How does a binder grip a surface that mixes exposed tryptophans and leucines with negatively charged glutamates? The oily side chains favor burial, while the carboxylates need polar partners to replace the water they lose. That is the problem at this site on a C-type lectin from Polypedilum vanderplanki, and our binder is a nanobody. Every structure and binding outcome here is computed, and none is measured.

The target sequence: MMRALRIFLCLTFVILINDSFEADTSMCYGKYPIYNAAGKLIKRVCLISGSDSYTYDGAEKYCRIYGMQPLVIQNANAAKVMLQILAEVVNQLWPECTMINWPELCNVGINGRKSSNNQWYTYTHEVLPLYANFTWIEGIPLGNCLTLKVLNGNLAVKPYPCEWEIARFCEYDVA

The starting nanobody: EVQLVESGGGVVQPGGSLRLSCVASRITVSTKRMAWYRQTPGNQRDWLATISISDTAYYADSVKGRFTVSRDNAKNTVYLQMNSLRPEDTALYYCRDSFTLYWGQGTLVTVSS

Folding the sequences together gives this model.
Amino acid sequence: MMRALRIFLCLTFVILINDSFEADTSMCYGKYPIYNAAGKLIKRVCLISGSDSYTYDGAEKYCRIYGMQPLVIQNANAAKVMLQILAEVVNQLWPECTMINWPELCNVGINGRKSSNNQWYTYTHEVLPLYANFTWIEGIPLGNCLTLKVLNGNLAVKPYPCEWEIARFCEYDVA
Amino acid sequence: EVQLVESGGGVVQPGGSLRLSCVASRITVSTKRMAWYRQTPGNQRDWLATISISDTAYYADSVKGRFTVSRDNAKNTVYLQMNSLRPEDTALYYCRDSFTLYWGQGTLVTVSS
Repeated sequence: MMRALRIFLCLTFVILINDSFEADTSMCYGKYPIYNAAGKLIKRVCLISGSDSYTYDGAEKYCRIYGMQPLVIQNANAAKVMLQILAEVVNQLWPECTMINWPELCNVGINGRKSSNNQWYTYTHEVLPLYANFTWIEGIPLGNCLTLKVLNGNLAVKPYPCEWEIARFCEYDVA
Repeated sequence: EVQLVESGGGVVQPGGSLRLSCVASRITVSTKRMAWYRQTPGNQRDWLATISISDTAYYADSVKGRFTVSRDNAKNTVYLQMNSLRPEDTALYYCRDSFTLYWGQGTLVTVSS
């Protein structure tokens, strides 16, 4: 046991000093690169789709045990890239989703949980730094967990029931 | 391992009816979108019907009004009731859950006189 108690006792909100873990991507259905404006690879996105049941809380734990986190889309460049990724994923995995907009279908989970104060937070309980120009799909089904879908050729976000089991996006840093 | 097992196929005359079943193991059908597809030789699989987690049903135009998707959560089973069958409904029929892409063996429906 690497002085796990020392790490815990020394972690007064201090990050582990000299350990890093690479993401274990063996469970990803697809792995998608995200580049910055200069063309540098800054992170990758993992689509988790498999035999295991993934509620919202289960998806967070699943991302984290593989060295990842639920996806946050916080700027226009990331949104543009995610539109391309999601359109490809929908076409390959759920081709029926290209035919009509079904409000309770064709959603993929991302980071975001609404609290009782109507504010959206990350899994780490910070105010969700969501890209401001998303289209929001409201109404039934109601819910407190954020999902991503394509609407009229653009990305949209939809509040969704947290207990409904759907595929999820995780993200991870590159070395 | 998750398994979705299709059954209820057979040979039927035009205008007849069949009910297909999809029995799930190691997953709970009530928490998932469940869908039916069919495939003829040499063609891609066609989507037919979906039942959402909220029990809302959606249909492809080719089967709307003739086919009905439903589920029985107590039996962990999804059904496709097929009425007014036509020769062009002859195909191998598959079910699938909401977030995985794996196919069972399917169940064969033959509509012929």

Numbering runs sequentially along each chain, without an antibody scheme. Substitutions are always in the binder, and each variant is compared with the working design, the best so far.

## Both ends of the interface

We change I to A at position 53, Y to W at 58, R to L at 96 and L to T at 101. In the starting design, these residues respectively meet target W164; W102, E104 and L105; the L93 backbone; and Y29 and L93. Which way does affinity move?

Downward, by prediction, and no reliable pose emerges. Smaller side chains and lost hydrogen bonding could both contribute.

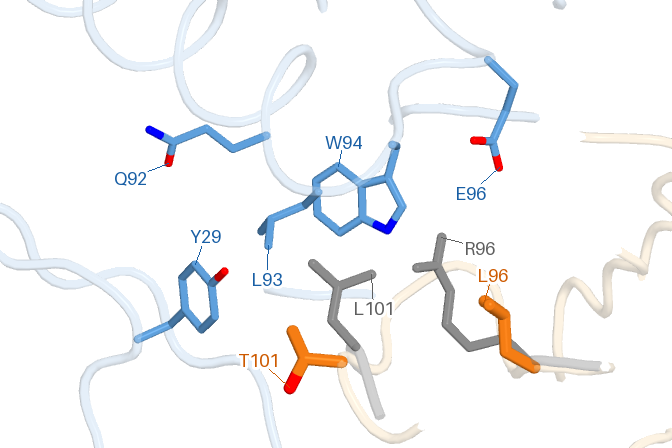
L to T at 101 and R to L at 96 are overlaid on the earlier pose near target Y29 and L93, with old side chains gray, new ones orange and target residues blue. In every panel, a dashed line is a polar contact in that particular model; the description keeps to bonds found in a majority of the models.

## Three large side chains

Take R to S at position 33, Y to L at 58 and F to N at 99. R33 pairs with target E96 and lies against W94 and L105, Y58 covers target W102 and L105, and F99 rests on target E165, I166 and A167. Would you agree that this variant binds better?

You should disagree: predicted binding is weaker, with no dependable placement. Shrinking all three may leave too little nonpolar contact.

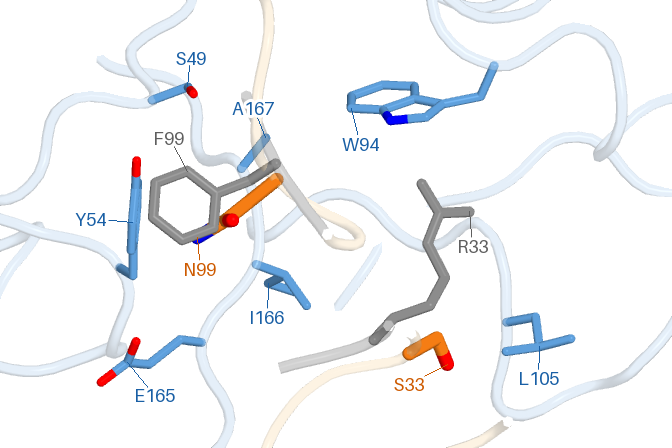
F to N at 99 and R to S at 33 appear with target W94, L105 and I166.

## Leucines and a tyrosine

Leucine replaces R33, I53 and Y58, alongside R to Y at position 96. The originals reach target E96, W164, E104 and the L93 backbone, respectively. Is this a stronger binder or a weaker one?

A weaker one is predicted, and its position is uncertain. Leucine offers glutamates no polar partner, which may be part of the cost.

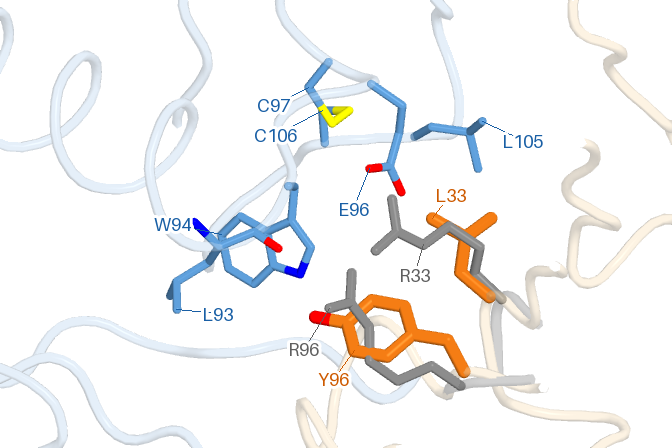
R to L at 33 and R to Y at 96 are overlaid on the earlier pose near target L93, W94 and E96.

## CDR1 and CDR3 together

Try T to N at position 31, S to G at 98 and F to H at 99. T31 hydrogen-bonds to target E165, while the backbones of S98 and F99 bond to target W94 and S49. Is it correct that this variant outperforms the working design?

No, predicted binding is on par. N31 makes backbone and packing contact with target E165, G98 only grazes W94, and H99 turns to S53. Gains and losses may cancel.

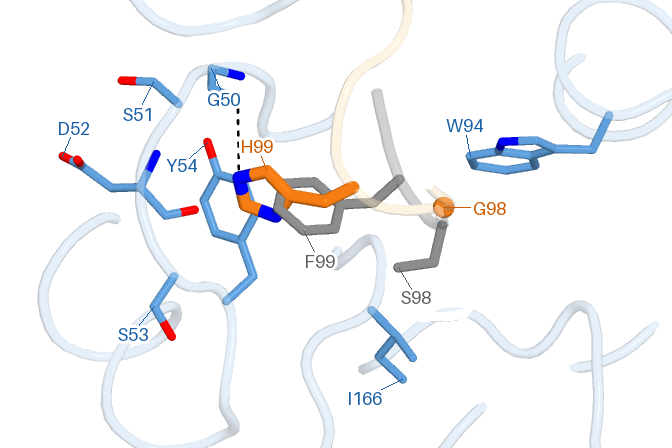
F to H at 99 and S to G at 98 appear with target S53, W94 and I166.

## Around W164 and E165

Now come T to V at position 31, I to P at 53, T to S at 56 and F to N at 99. The old residues contact target E165, W164, E104 and the E165 to A167 stretch, respectively. Does this make a better binder?

Yes, the prediction improves, and this becomes the working design. V31 packs against target E165 and bonds to it backbone to backbone, P53 keeps W164, and S56 only brushes E104. N99 hydrogen-bonds to the target backbone at E165 and A167. Those bonds, or a proline-stiffened CDR2, may help, but no substitution is isolated.

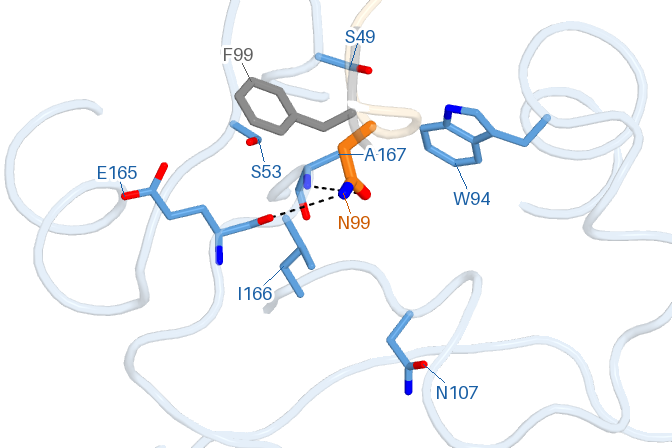
F to N at 99 appears with target E165, I166 and A167.

## Across the three loops

Consider V to I at position 31, P to A at 53, S to H at 98 and Y to R at 102. These currently touch target E165, W164, W94 and, faintly, G50. Would the changes hurt?

Yes, they are predicted to hurt. The binder shifts: I31 leaves target E165, A53 trades W164 for Y54 and E165, H98 leans on W94, and R102 finds no lasting partner. Binder Y37 also loses its hydrogen bond to target E96, so the new pose seems to sacrifice useful contacts.

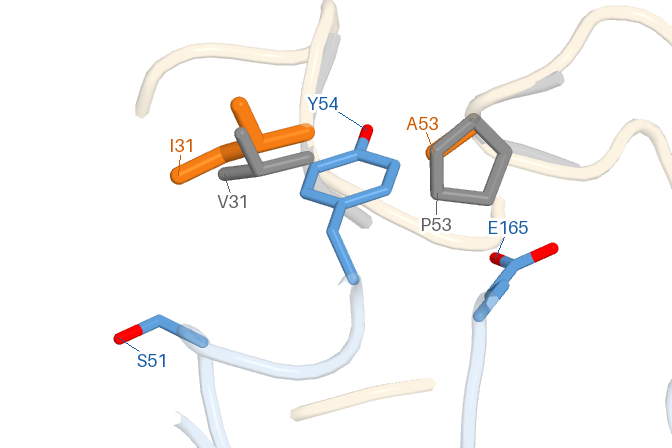
V to I at 31 and P to A at 53 appear near target Y54 and E165, with the old binder overlaid on the new pose.

## An amide and two charges

We make S to N at position 54, Y to K at 58 and L to E at 101. S54 and Y58 hydrogen-bond to target E104 and touch W164 and W102, respectively, while L101 lies on target Y29 and L93. Where does affinity go?

Sharply downward in the prediction, with no credible pose. Placing charges against nonpolar patches is a plausible cause.

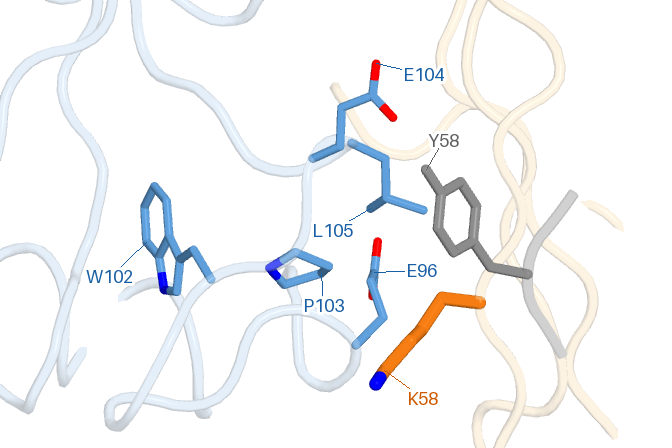
Y to K at 58 appears with target W102, E104 and L105.

## A glycine and two acids

Next are R to G at position 33, N to D at 99 and T to E at 100. R33 touches target L105, N99 bonds to the target backbone, and T100 rests on target S51 and D52. Do you agree that binding improves?

It is predicted to be far worse, and the binder finds no clear position. Aspartate cannot donate hydrogen bonds as asparagine does, and the acidic site may repel the added charge.

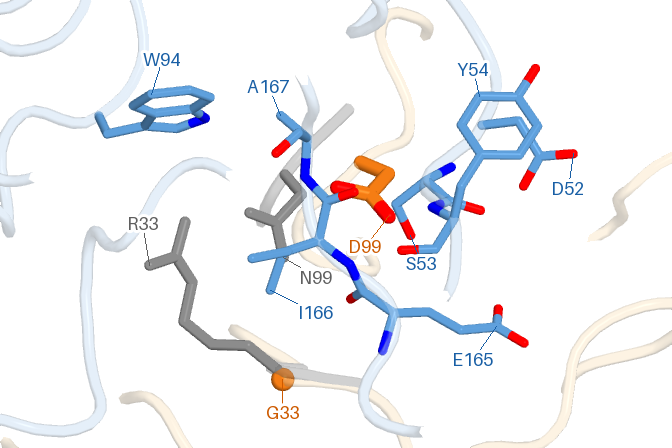
N to D at 99 and R to G at 33 are overlaid on the earlier pose near target W94, E165 and A167.

## Pairs in CDR2 and CDR3

Take P to I at position 53, S to G at 54, S to N at 98 and T to I at 100. The first pair flanks target W164, with S54 also bonding to E104; the second meets target W94, S51 and D52. Stronger or weaker?

Much weaker, as modelled, without a trustworthy pose. Losing the S54 hydroxyl and loosening CDR2 are possible reasons.

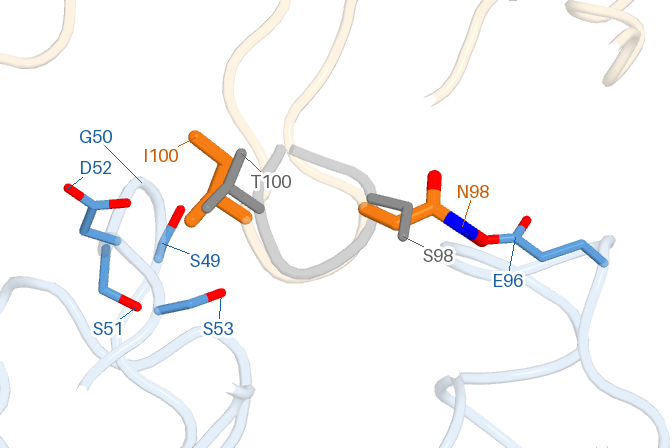
T to I at 100 and S to N at 98 appear with target S51, D52 and E96.

## Position 52

Binder S52 packs against target E104 and hydrogen-bonds to it. Is it correct that S to R at position 52 outperforms the working design?

No, predicted binding is far poorer, and no convincing complex forms. Although the charges are complementary, arginine is probably too large for the space serine occupies.

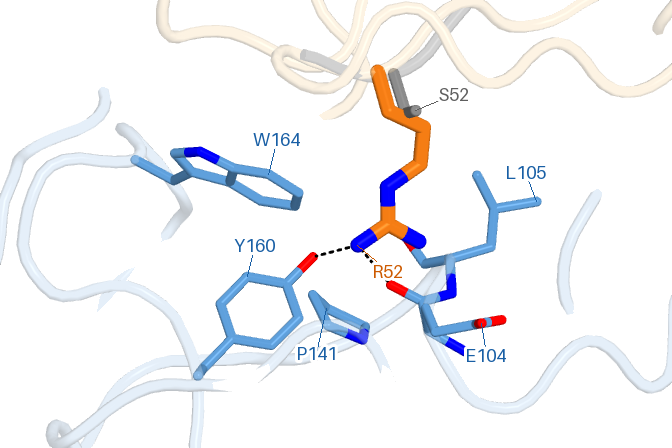
S to R at 52 appears with target E104, L105 and W164.

## Position 32

Binder K32 forms salt bridges with target D52 and E165 and hydrogen-bonds to S53. Does K to R at position 32 make a better binder?

Yes, by prediction, and we carry it forward. R32 keeps the salt bridge to target E165 and now bonds to the D52 backbone. Binder S98 and N99 gain bonds to the target backbone at E165 and G50. Arginine's broad, flat group of hydrogen-bond donors may seat the neighboring loop better.

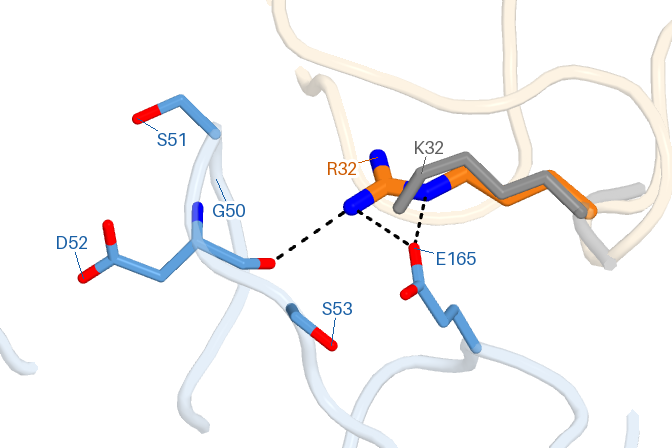
K to R at 32 appears with target D52, S53 and E165.

## Position 99

Binder N99 hydrogen-bonds with target S49, G50 and A167 and touches I166. Would N to F at position 99, restoring the original residue, hurt?

Yes, it is predicted to hurt badly. F99 packs against target L47, W94 and A167 but loses those hydrogen bonds, and binder S98 releases target E165. With these neighbors, the ring apparently costs more in polar contacts than it gains in burial.

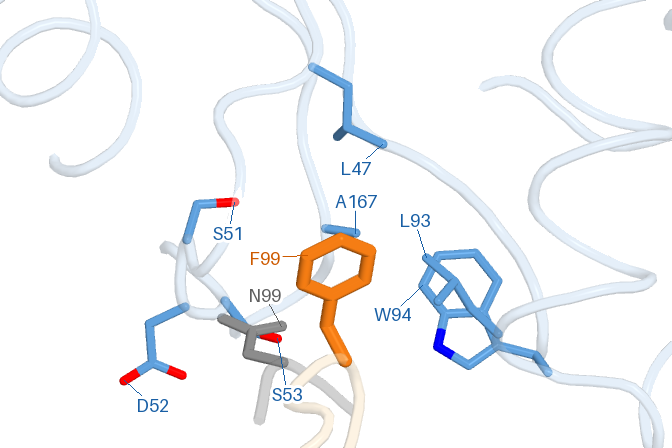
N to F at 99 appears with target L47, W94 and A167.

## One substitution per loop

Combine V to I at position 31, S to P at 54 and N to F at 99. The old residues bond to target E165, E104 and the A167 backbone, respectively. Which way does affinity shift?

Steeply downward, we predict, with the pose unresolved. F99 alone is already costly in this working design, and proline removes a hydroxyl that serves target E104.

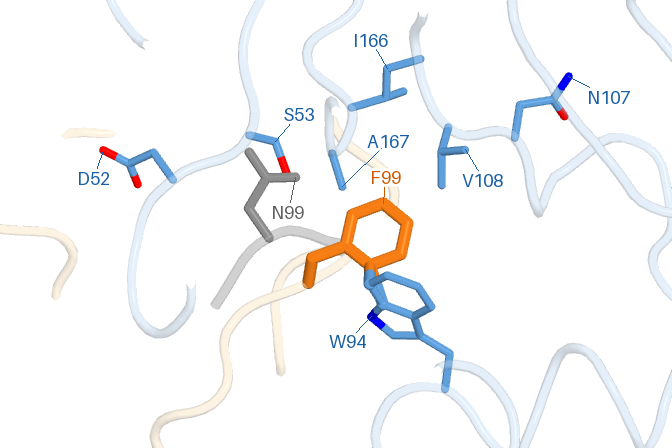
N to F at 99 appears with target W94, I166 and A167.

## Positions 32, 35 and 59

Try R to Q at position 32, A to R at 35 and Y to D at 59. R32 pairs with target E165, while A35 and Y59 only skim target E96 and W102. Would you agree that this binds better?

The prediction is far worse. R35 gains a salt bridge to target E96, but the binder shifts, Q32 moves to target G50, and D59 has no steady contact. V31 also leaves target E165, suggesting that the new bridge cannot repay the lost CDR1 grip.

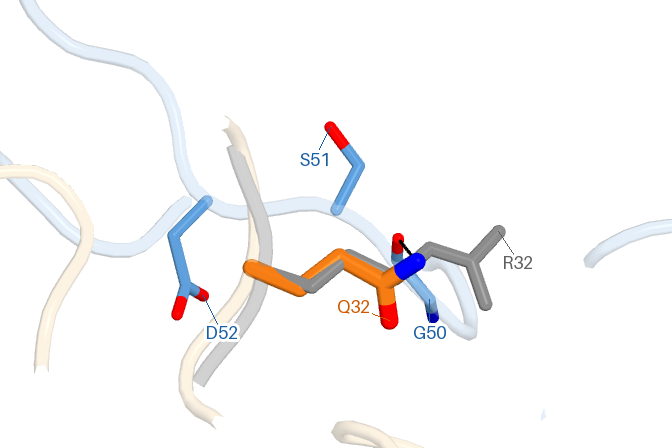
R to Q at 32 appears near target G50, S51 and D52, with the old binder overlaid on the new pose.

## Three neighbors in CDR3

We change S to T at position 98, N to F at 99 and T to G at 100. S98 bonds to the target's E165 backbone, N99 to its S49, G50 and A167, and T100 hardly touches it. A stronger binder or a weaker one?

Weaker, according to the model. T98 and F99 both settle on target W94, and G100 remains peripheral. The backbone bonds from position 99 disappear again, which may explain the decline.

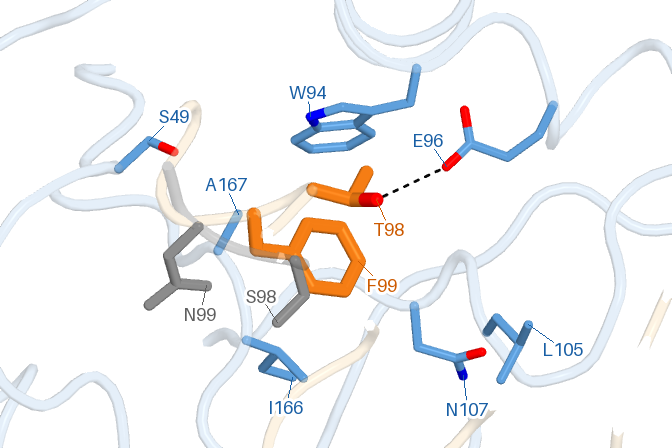
N to F at 99 and S to T at 98 appear with target W94, I166 and A167.

## Positions 33, 99 and 100

Take R to Q at position 33, N to F at 99 and T to D at 100. R33 pairs with target E96 and packs against W94 and L105, N99 bonds to target S49, G50 and A167, and T100 grazes the first two. Is it correct that this variant outperforms the working design?

Yes, it is predicted to, and it becomes the working design. Q33 keeps target L105 and bonds to the C106 backbone, while S98 takes up target E96. F99 now packs against target W94, C106, I166 and A167 while retaining the backbone bonds to S49 and G50. D100 makes little contact. The shorter glutamine may make room for the ring, though its effect cannot be separated from that of D100.

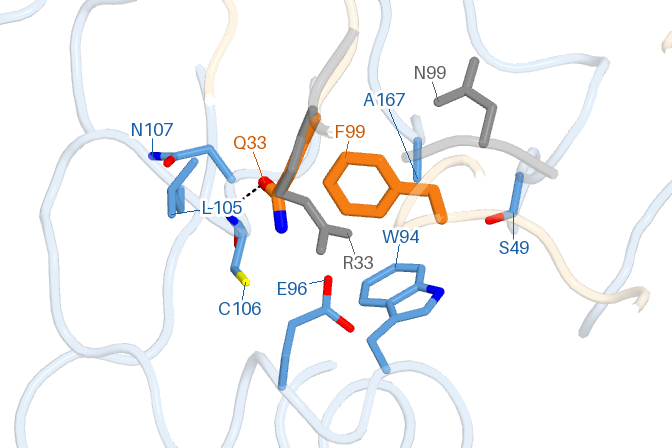
N to F at 99 and R to Q at 33 appear with target W94, L105, C106 and A167.

## Position 50

Binder T50 rests against target I100. Does T to I at position 50 make a better binder?

No, predicted binding is about the same, so T50 stays. I50 adds contact with target L105, but binder S98 loses its bond to target E96, perhaps offsetting the gain.

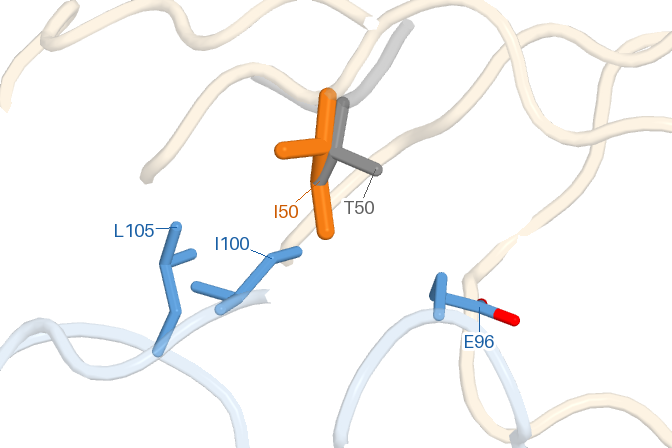
T to I at 50 appears with target E96, I100 and L105.

## CDR2 and position 101

Consider P to V at position 53, S to T at 54, Y to R at 58 and L to N at 101. P53 and S54 touch target W164, S54 bonds to E104, Y58 covers W102 and L105, and L101 meets Y29 and S49. Would this hurt?

Yes, severely in the prediction, and no firm pose remains. Polar replacements at 58 and 101 may suit their largely nonpolar partners poorly.

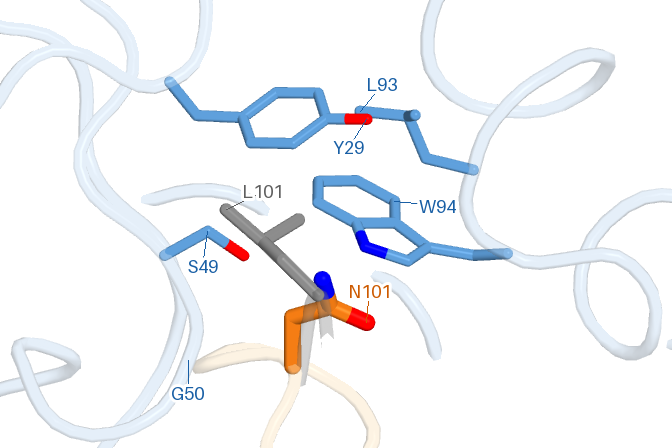
L to N at 101 is overlaid on the earlier pose near target Y29, S49 and L93.

## What this target wants

The best design carries V31, R32, Q33, P53, S56 and D100, with the original F99 restored. It has a confidently modelled interface and is predicted to bind far better than the start.

Its sequence: EVQLVESGGGVVQPGGSLRLSCVASRITVSVRQMAWYRQTPGNQRDWLATISPSDSAYYADSVKGRFTVSRDNAKNTVYLQMNSLRPEDTALYYCRDSFDLYWGQGTLVTVSS

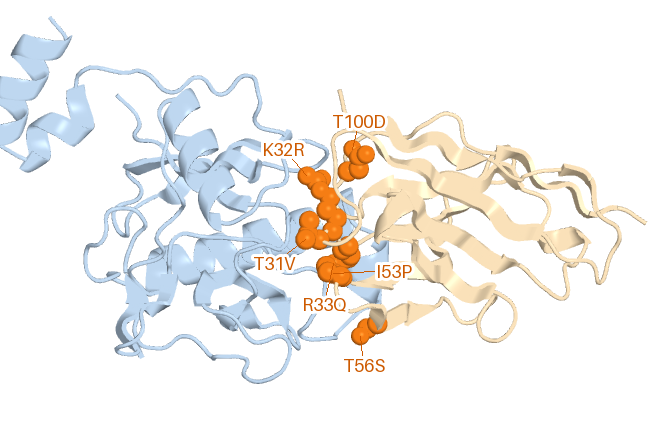
The final complex shows the target in pale blue, the binder in pale orange and the side chains that differ from the start as orange spheres.

The predictions favor specific partners for the target's glutamates: binder R32 for E165, small hydroxyl side chains at 52, 54 and 56 for E104, and Y37 and S98 for E96. Between these, they favor nonpolar cover, with V31 against target E165, P53 on W164, Y58 on W102 and L105, W47 on M99 and I100, and L101 on Y29. Position 99 depends on its neighbors: asparagine is preferred beside R33 and T100 once V31 and R32 are present, while the best design combines phenylalanine with Q33 and D100, gaining burial without losing backbone bonds.

They disfavor arginine at 52 and changes that pull V31 and R32 away from target E165. Every variant replacing S54, Y58 or L101 also has weaker predicted binding, though always with other substitutions, so keeping those residues is prudent rather than proven necessary.